# Nanobody mutations against a Gracilibacillus glutaredoxin

The target was a glutaredoxin family protein from Gracilibacillus thailandensis.

Target sequence: MKGENVMKQVILYSSDHCIFCVKMKEWLKQNQISYIDKNLKKREYSQELKQYNAVGIPFILIIDNKTNDKKIVQGFQPDLVKKYLND

Starting nanobody, numbered sequentially: EVQLQASGGGLVQAGGSLRLSCAASGRTISTYDMAWFRQAPGKEREFVTAILSDPDYTSYTDSVKGRFTISRDNAKNTVYLEMNSLKPEDTAVYYCATGRPRPGGFFYFDSGVEYWGQGTQVTVSS

No binding was measured; all structures and outcomes here were computed predictions.

## Mutant 1

Once the binder carried Asp56 to Arg, Tyr57 to Arg and Asp110 to Glu, it was predicted to bind about as before. In CDR2, Tyr57 had rested against target Ile19 and Phe20. Arginine kept Phe20, lost Ile19 and brought its positive charge near target Lys23. Binder positions 56 and 110 made no lasting contact before or after. The starting design remained the running best.

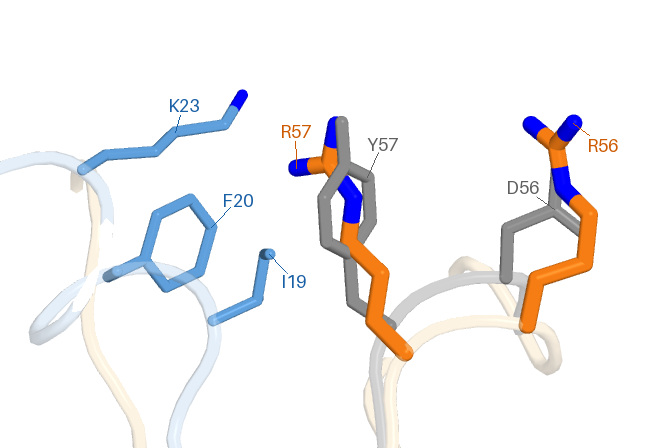
Tyr57 to Arg and Asp56 to Arg near target Ile19, Phe20 and Lys23, with old side chains gray, new ones orange and target residues blue. Here and below, any dashes link polar atoms that lie close in one sampled model; the text counts only contacts that most of the models share.

## Mutant 2

Entry note: the Tyr57 to Val mutant was predicted to bind about as tightly as the running best. Valine also touched target Phe20 but not Ile19, suggesting that the ring's extra reach contributed little. The mutation was not kept.

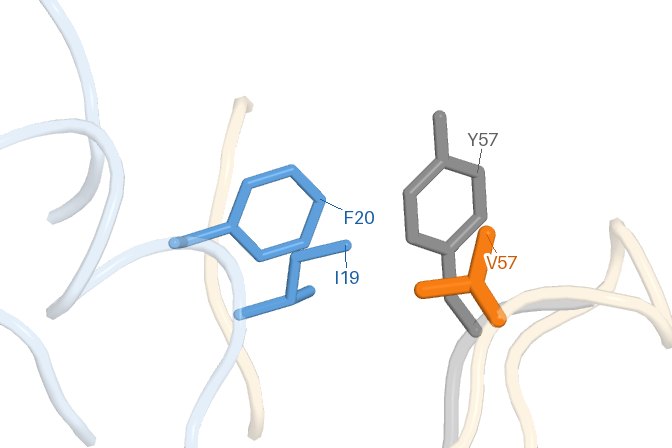
Tyr57 to Val beside target Ile19 and Phe20.

## Mutant 3

With Arg102 to Ser, Tyr108 to Phe and Phe109 to Gly, all in CDR3, predicted binding fell far below the running best. No reliable pose emerged. Originally, Arg102 had touched target Val55, Tyr108 had met Leu40 and Ile57, and Phe109 had nestled among Ser46, Leu49, Lys50, Ala54, Val55 and Gly56. Removing that last ring was a plausible cause, though not isolated. All three were dropped.

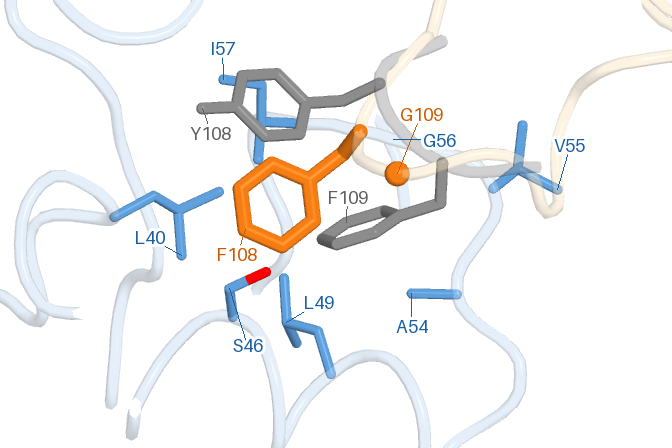
Phe109 to Gly and Tyr108 to Phe on the earlier pose, near target Leu40, Leu49, Val55 and Ile57.

## Mutant 4

Phe109 to Asp was worth a look, because it severely impaired predicted binding by itself. The complex could not be modelled with confidence. A short, charged side chain probably could not replace the ring against target Leu49, Ala54 and Val55, and would be costly to shield from water. Phe109 stayed.

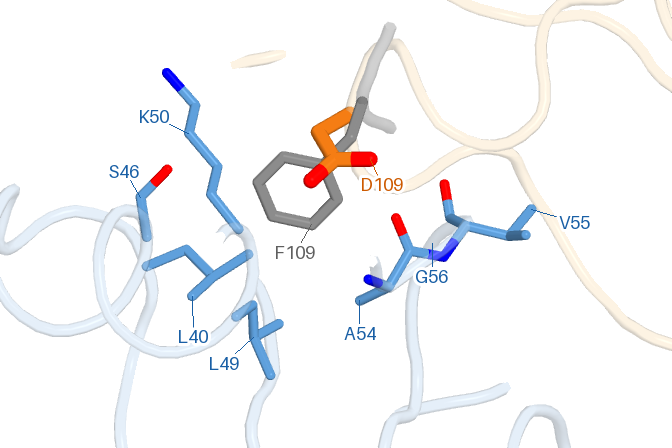
Phe109 to Asp on the earlier pose, among target Ser46, Leu49, Lys50 and Val55.

## Mutant 5

Flag on Tyr57 to Asp, Arg102 to Lys and Gly104 to Leu: a large predicted affinity loss, with no dependable pose. Gly104 in CDR3 had formed a backbone hydrogen bond with target Phe76. Leucine may have crowded that approach, although either accompanying mutation could have contributed. None was kept.

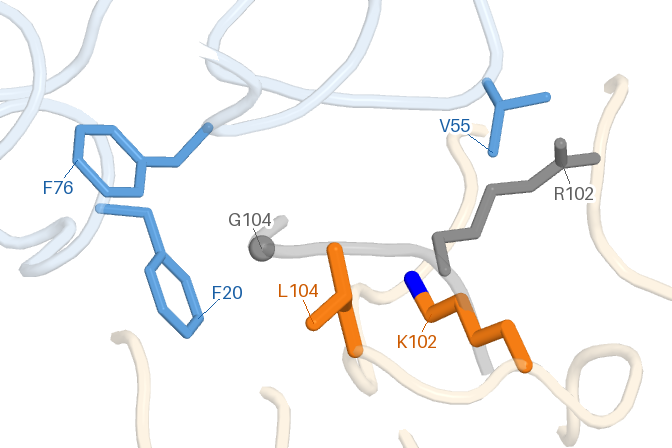
Gly104 to Leu and Arg102 to Lys on the earlier pose, near target Phe20, Val55 and Phe76.

## Mutant 6

Once Gly112 to Tyr was introduced in CDR3, the binder was predicted to bind far more loosely, and its placement became uncertain. Glycine had only grazed target Val55, so lost contact hardly explained this. The loop may have needed glycine's small size or backbone freedom. Gly112 stayed.

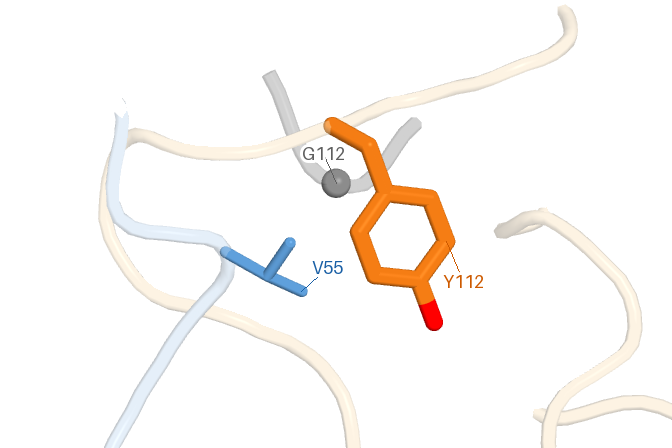
Gly112 to Tyr on the earlier pose, beside target Val55.

## Mutant 7

Entry note: the mutant with Tyr57 to Ile, Arg102 to Gly and Gly104 to Pro was predicted to bind less tightly than the running best. Its pose was unreliable. Proline restricts the backbone and lacks an amide hydrogen, which could have disturbed the bond to target Phe76, while glycine removed the side chain that met Val55. The effects were inseparable, and all were discarded.

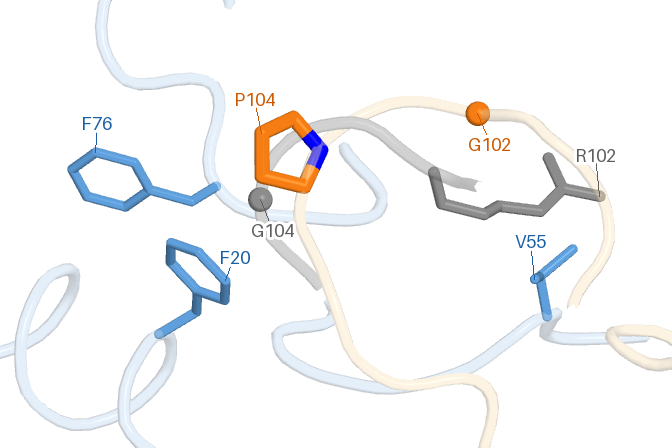
Gly104 to Pro and Arg102 to Gly near target Phe20, Val55 and Phe76.

## Mutant 8

With Leu52 to Val in CDR2, the binder likely ranked alongside the running best in predicted binding. Leucine had leaned on target Phe20, which the shorter valine scarcely reached. That contact seemed dispensable, but Leu52 was retained.

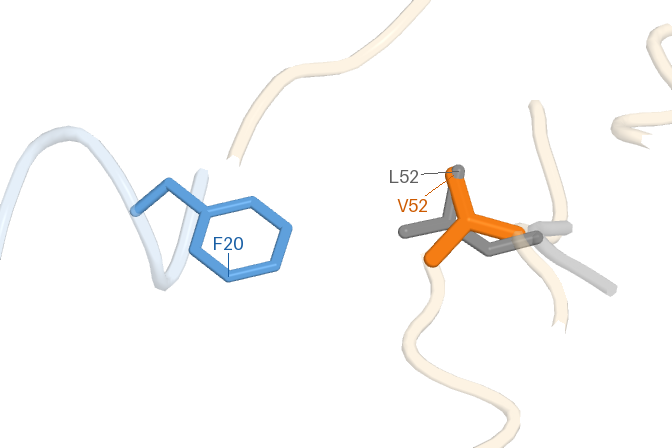
Leu52 to Val beside target Phe20.

## Mutant 9

The combination of Thr58 to Asn, Tyr108 to Phe and Ser111 to Ala was worth a look, because it impaired predicted binding. Phe108 only brushed target Val55 and Gly56, losing tyrosine's packing on Leu40 and Ile57 and its backbone bond to Val55. Ala111 lacked serine's hydrogen bond to the target's Ala54 backbone, and Asn58 lost a faint touch on His17.

Binder Pro55 gained target Phe20, but binder Lys65, Phe106 and Phe109 lost His17, Ile19 and Ser46, respectively. This suggested a shifted interface, attributable to no single mutation. The set was dropped.

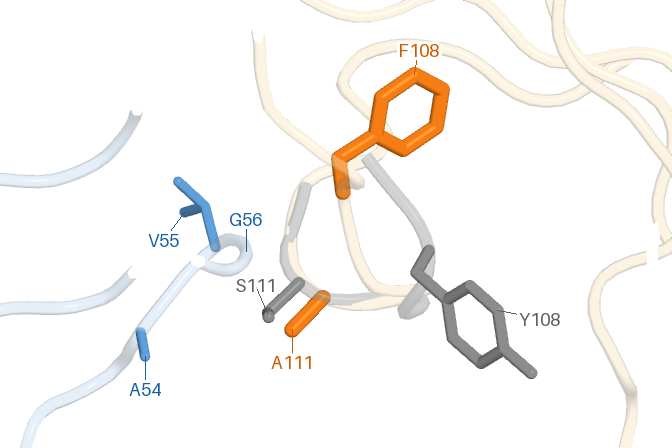
Tyr108 to Phe and Ser111 to Ala near target Ala54, Val55 and Gly56, with the old binder laid onto the new pose.

## Mutant 10

Flag on Ile29 to Leu, Pro103 to Gly and Phe109 to Gly: a steep predicted affinity loss, without a trustworthy pose. Ile29 in CDR1 had made no steady contact, whereas Pro103 had touched target Gln77. Losing the Phe109 ring again seemed the likeliest cause, perhaps compounded by a floppier CDR3. Nothing was carried forward.

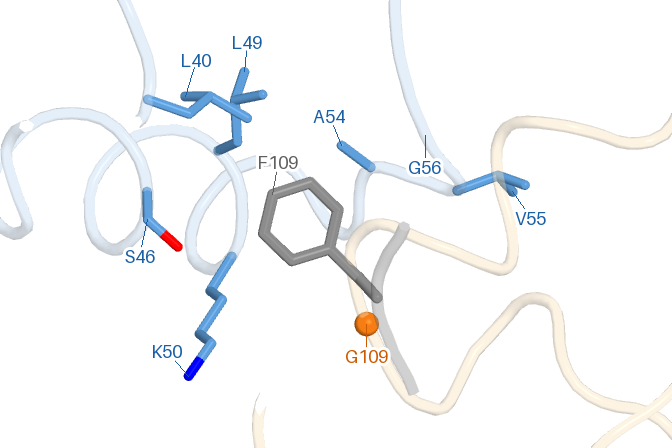
Phe109 to Gly on the earlier pose, among target Leu40, Leu49, Lys50 and Val55.

## Mutant 11

Once Ser59 to Gly, Tyr108 to Arg and Phe109 to Tyr were in place, predicted binding was much looser and no convincing pose remained. Glycine removed the CDR2 hydroxyl that had bonded to the target's His17 backbone. The other mutations put a charge and a hydroxyl into largely nonpolar contacts. Any could have been responsible, and none was kept.

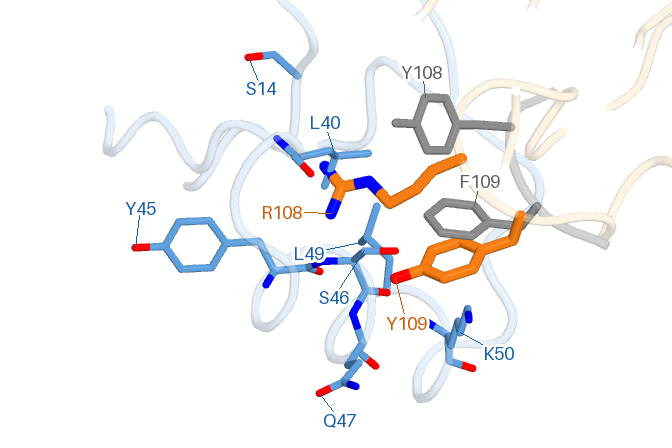
Phe109 to Tyr and Tyr108 to Arg on the earlier pose, near target Leu40, Tyr45, Ser46 and Leu49.

## Mutant 12

Entry note: the Ser111 to Pro mutant was predicted to bind more tightly than the running best. This CDR3 position traded its hydrogen bond to target Ala54 for packing against Asn53, while binder Phe106 lost contact with target Ile19. Proline may have steadied the loop in its bound shape. This mutant became the running best.

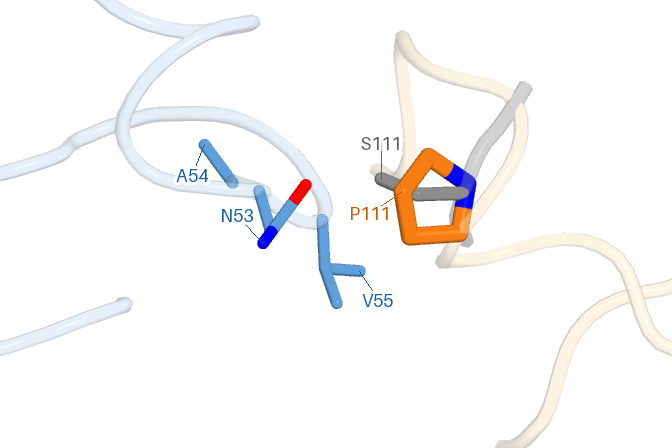
Ser111 to Pro beside target Asn53, Ala54 and Val55.

## Mutant 13

With Arg100 to Val, Phe107 to Ile and Gly112 to Ala, predicted binding fell far below the new running best, and the pose was unresolved. Arg100 had made no steady contact, and the other two had only skimmed the target around Val55. The contacts offered little explanation, although Gly112 had already appeared sensitive. All three were dropped.

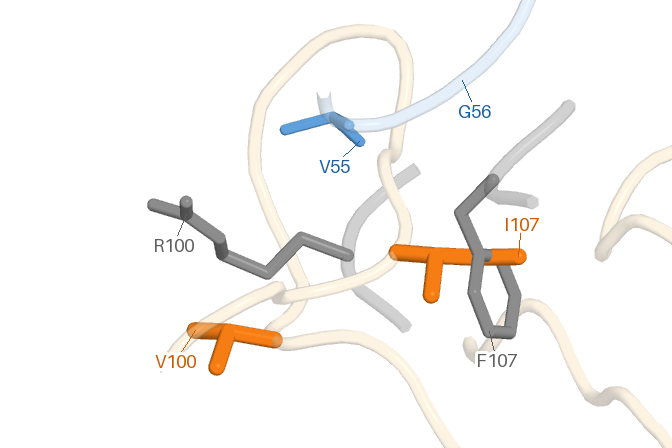
Phe107 to Ile and Arg100 to Val on the earlier pose, near target Val55 and Gly56.

## Mutant 14

The combination of Ser59 to Gly, Gly104 to Lys and Gly112 to Ala was worth a look, because it sharply impaired predicted binding. No credible pose was found. It removed the hydroxyl that bonded to target His17 and added side chains at glycines near Phe76 and Val55. Crowding was plausible but unproven, and the running best stood.

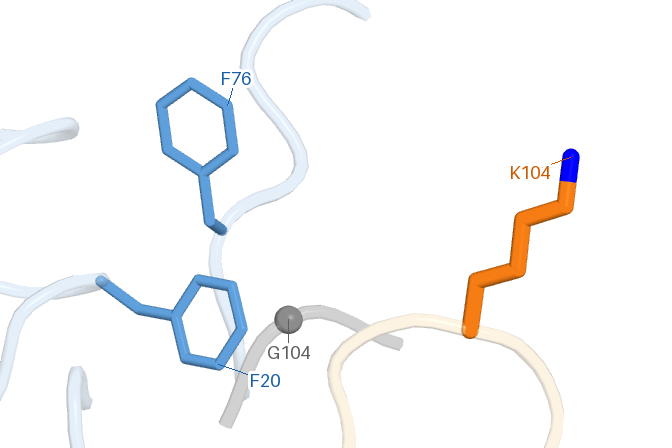
Gly104 to Lys on the earlier pose, near target Phe20 and Phe76.

## Mutant 15

Flag on Arg102 to Ile, Phe106 to Tyr and Phe107 to Ile: a large predicted affinity gain. Ile102 still touched target Val55, now with an uncharged side chain that plausibly suited it better. Tyr106 preserved the packing on target Cys18 and Phe20 and the backbone bond to Ile57. Ile107, like phenylalanine, only grazed Val55 and Gly56.

Binder Tyr108 gained target Gly56, while Phe109 exchanged Gly56 for Leu40. These small shifts did not explain the size of the gain, and no mutation could be credited alone. All three joined Pro111 in the running best.

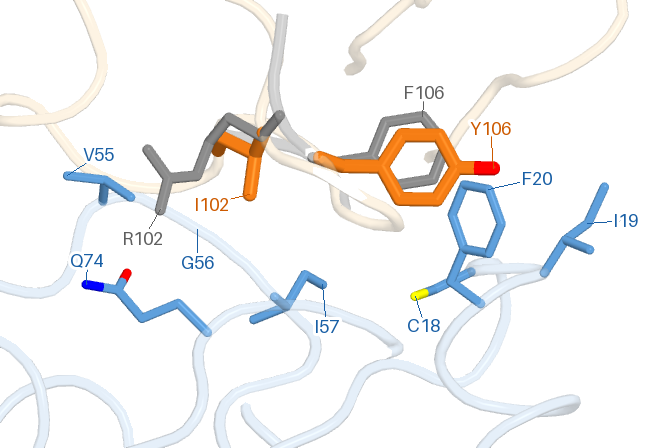
Phe106 to Tyr and Arg102 to Ile near target Cys18, Phe20, Val55 and Ile57.

## Mutant 16

Once Gly112 to Trp was added, the binder was predicted to bind far more loosely. Tryptophan did pack against target Val55, while binder Pro103 gained Phe76 and Gln77, and Tyr106 gained His17. However, binder Leu52 lost target Phe20, Ser59 lost its His17 bond and Tyr108 lost Leu40. The bulky ring seemed to displace established contacts, and it was rejected.

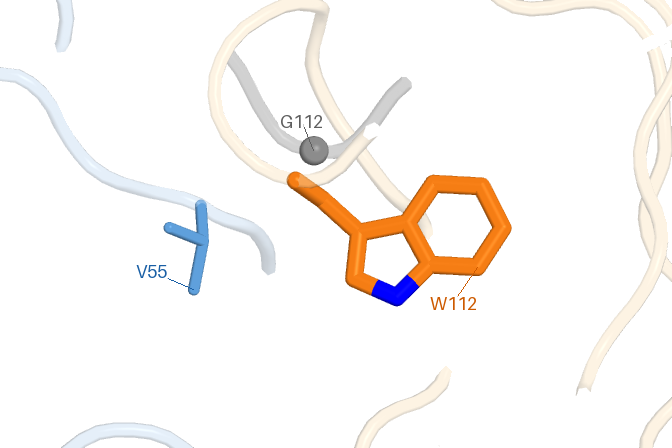
Gly112 to Trp beside target Val55.

## Mutant 17

Entry note: the Gly105 to Pro mutant was predicted to bind far less tightly than the running best, with no reliable pose. This CDR3 glycine had lightly touched target Phe20, Ile57, Pro58 and Gly75. Proline probably crowded the site or distorted the backbone between the hydrogen-bonding binder residues Gly104 and Tyr106. Gly105 stayed.

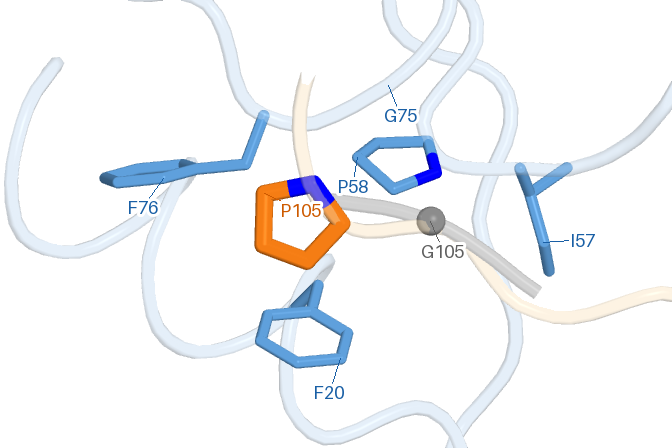
Gly105 to Pro on the earlier pose, among target Phe20, Ile57, Pro58, Gly75 and Phe76.

## What the predictions favored

Mutant 15 was best overall, carrying Arg102 to Ile, Phe106 to Tyr, Phe107 to Ile and Ser111 to Pro. It had a confidently modelled interface and was predicted to bind far better than the starting design.

Final sequence: EVQLQASGGGLVQAGGSLRLSCAASGRTISTYDMAWFRQAPGKEREFVTAILSDPDYTSYTDSVKGRFTISRDNAKNTVYLEMNSLKPEDTAVYYCATGRPIPGGYIYFDPGVEYWGQGTQVTVSS

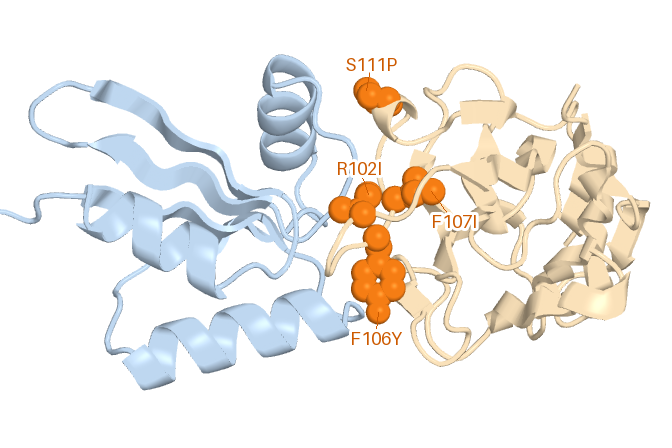
The final complex, with the target pale blue, the binder pale orange and side chains that differ from the start as orange spheres.

The predictions favored a CDR3 whose backbone at Gly104, Tyr106, Tyr108 and Phe109 hydrogen-bonded to target Phe76, Ile57 and Val55. They favored aromatic side chains alongside: Tyr106 against target Cys18 and Phe20, Tyr108 against Leu40 and Ile57, and especially Phe109 against the patch around Leu49 and Val55. Proline suited binder position 111, and isoleucines at 102 and 107 were supported only in combination with Tyr106.

Outside CDR3, binder Ser59, Tyr60 and Lys65 met target His17, and framework Glu44 formed salt bridges with target Arg43 and Lys50. Binder positions 52 and 57 each tolerated a smaller nonpolar side chain.

The predictions argued against removing the binder's Phe109 ring or replacing it with a charge, adding bulk at Gly112, and placing proline at Gly105. Replacing Gly104 also looked risky, although it was never tested alone.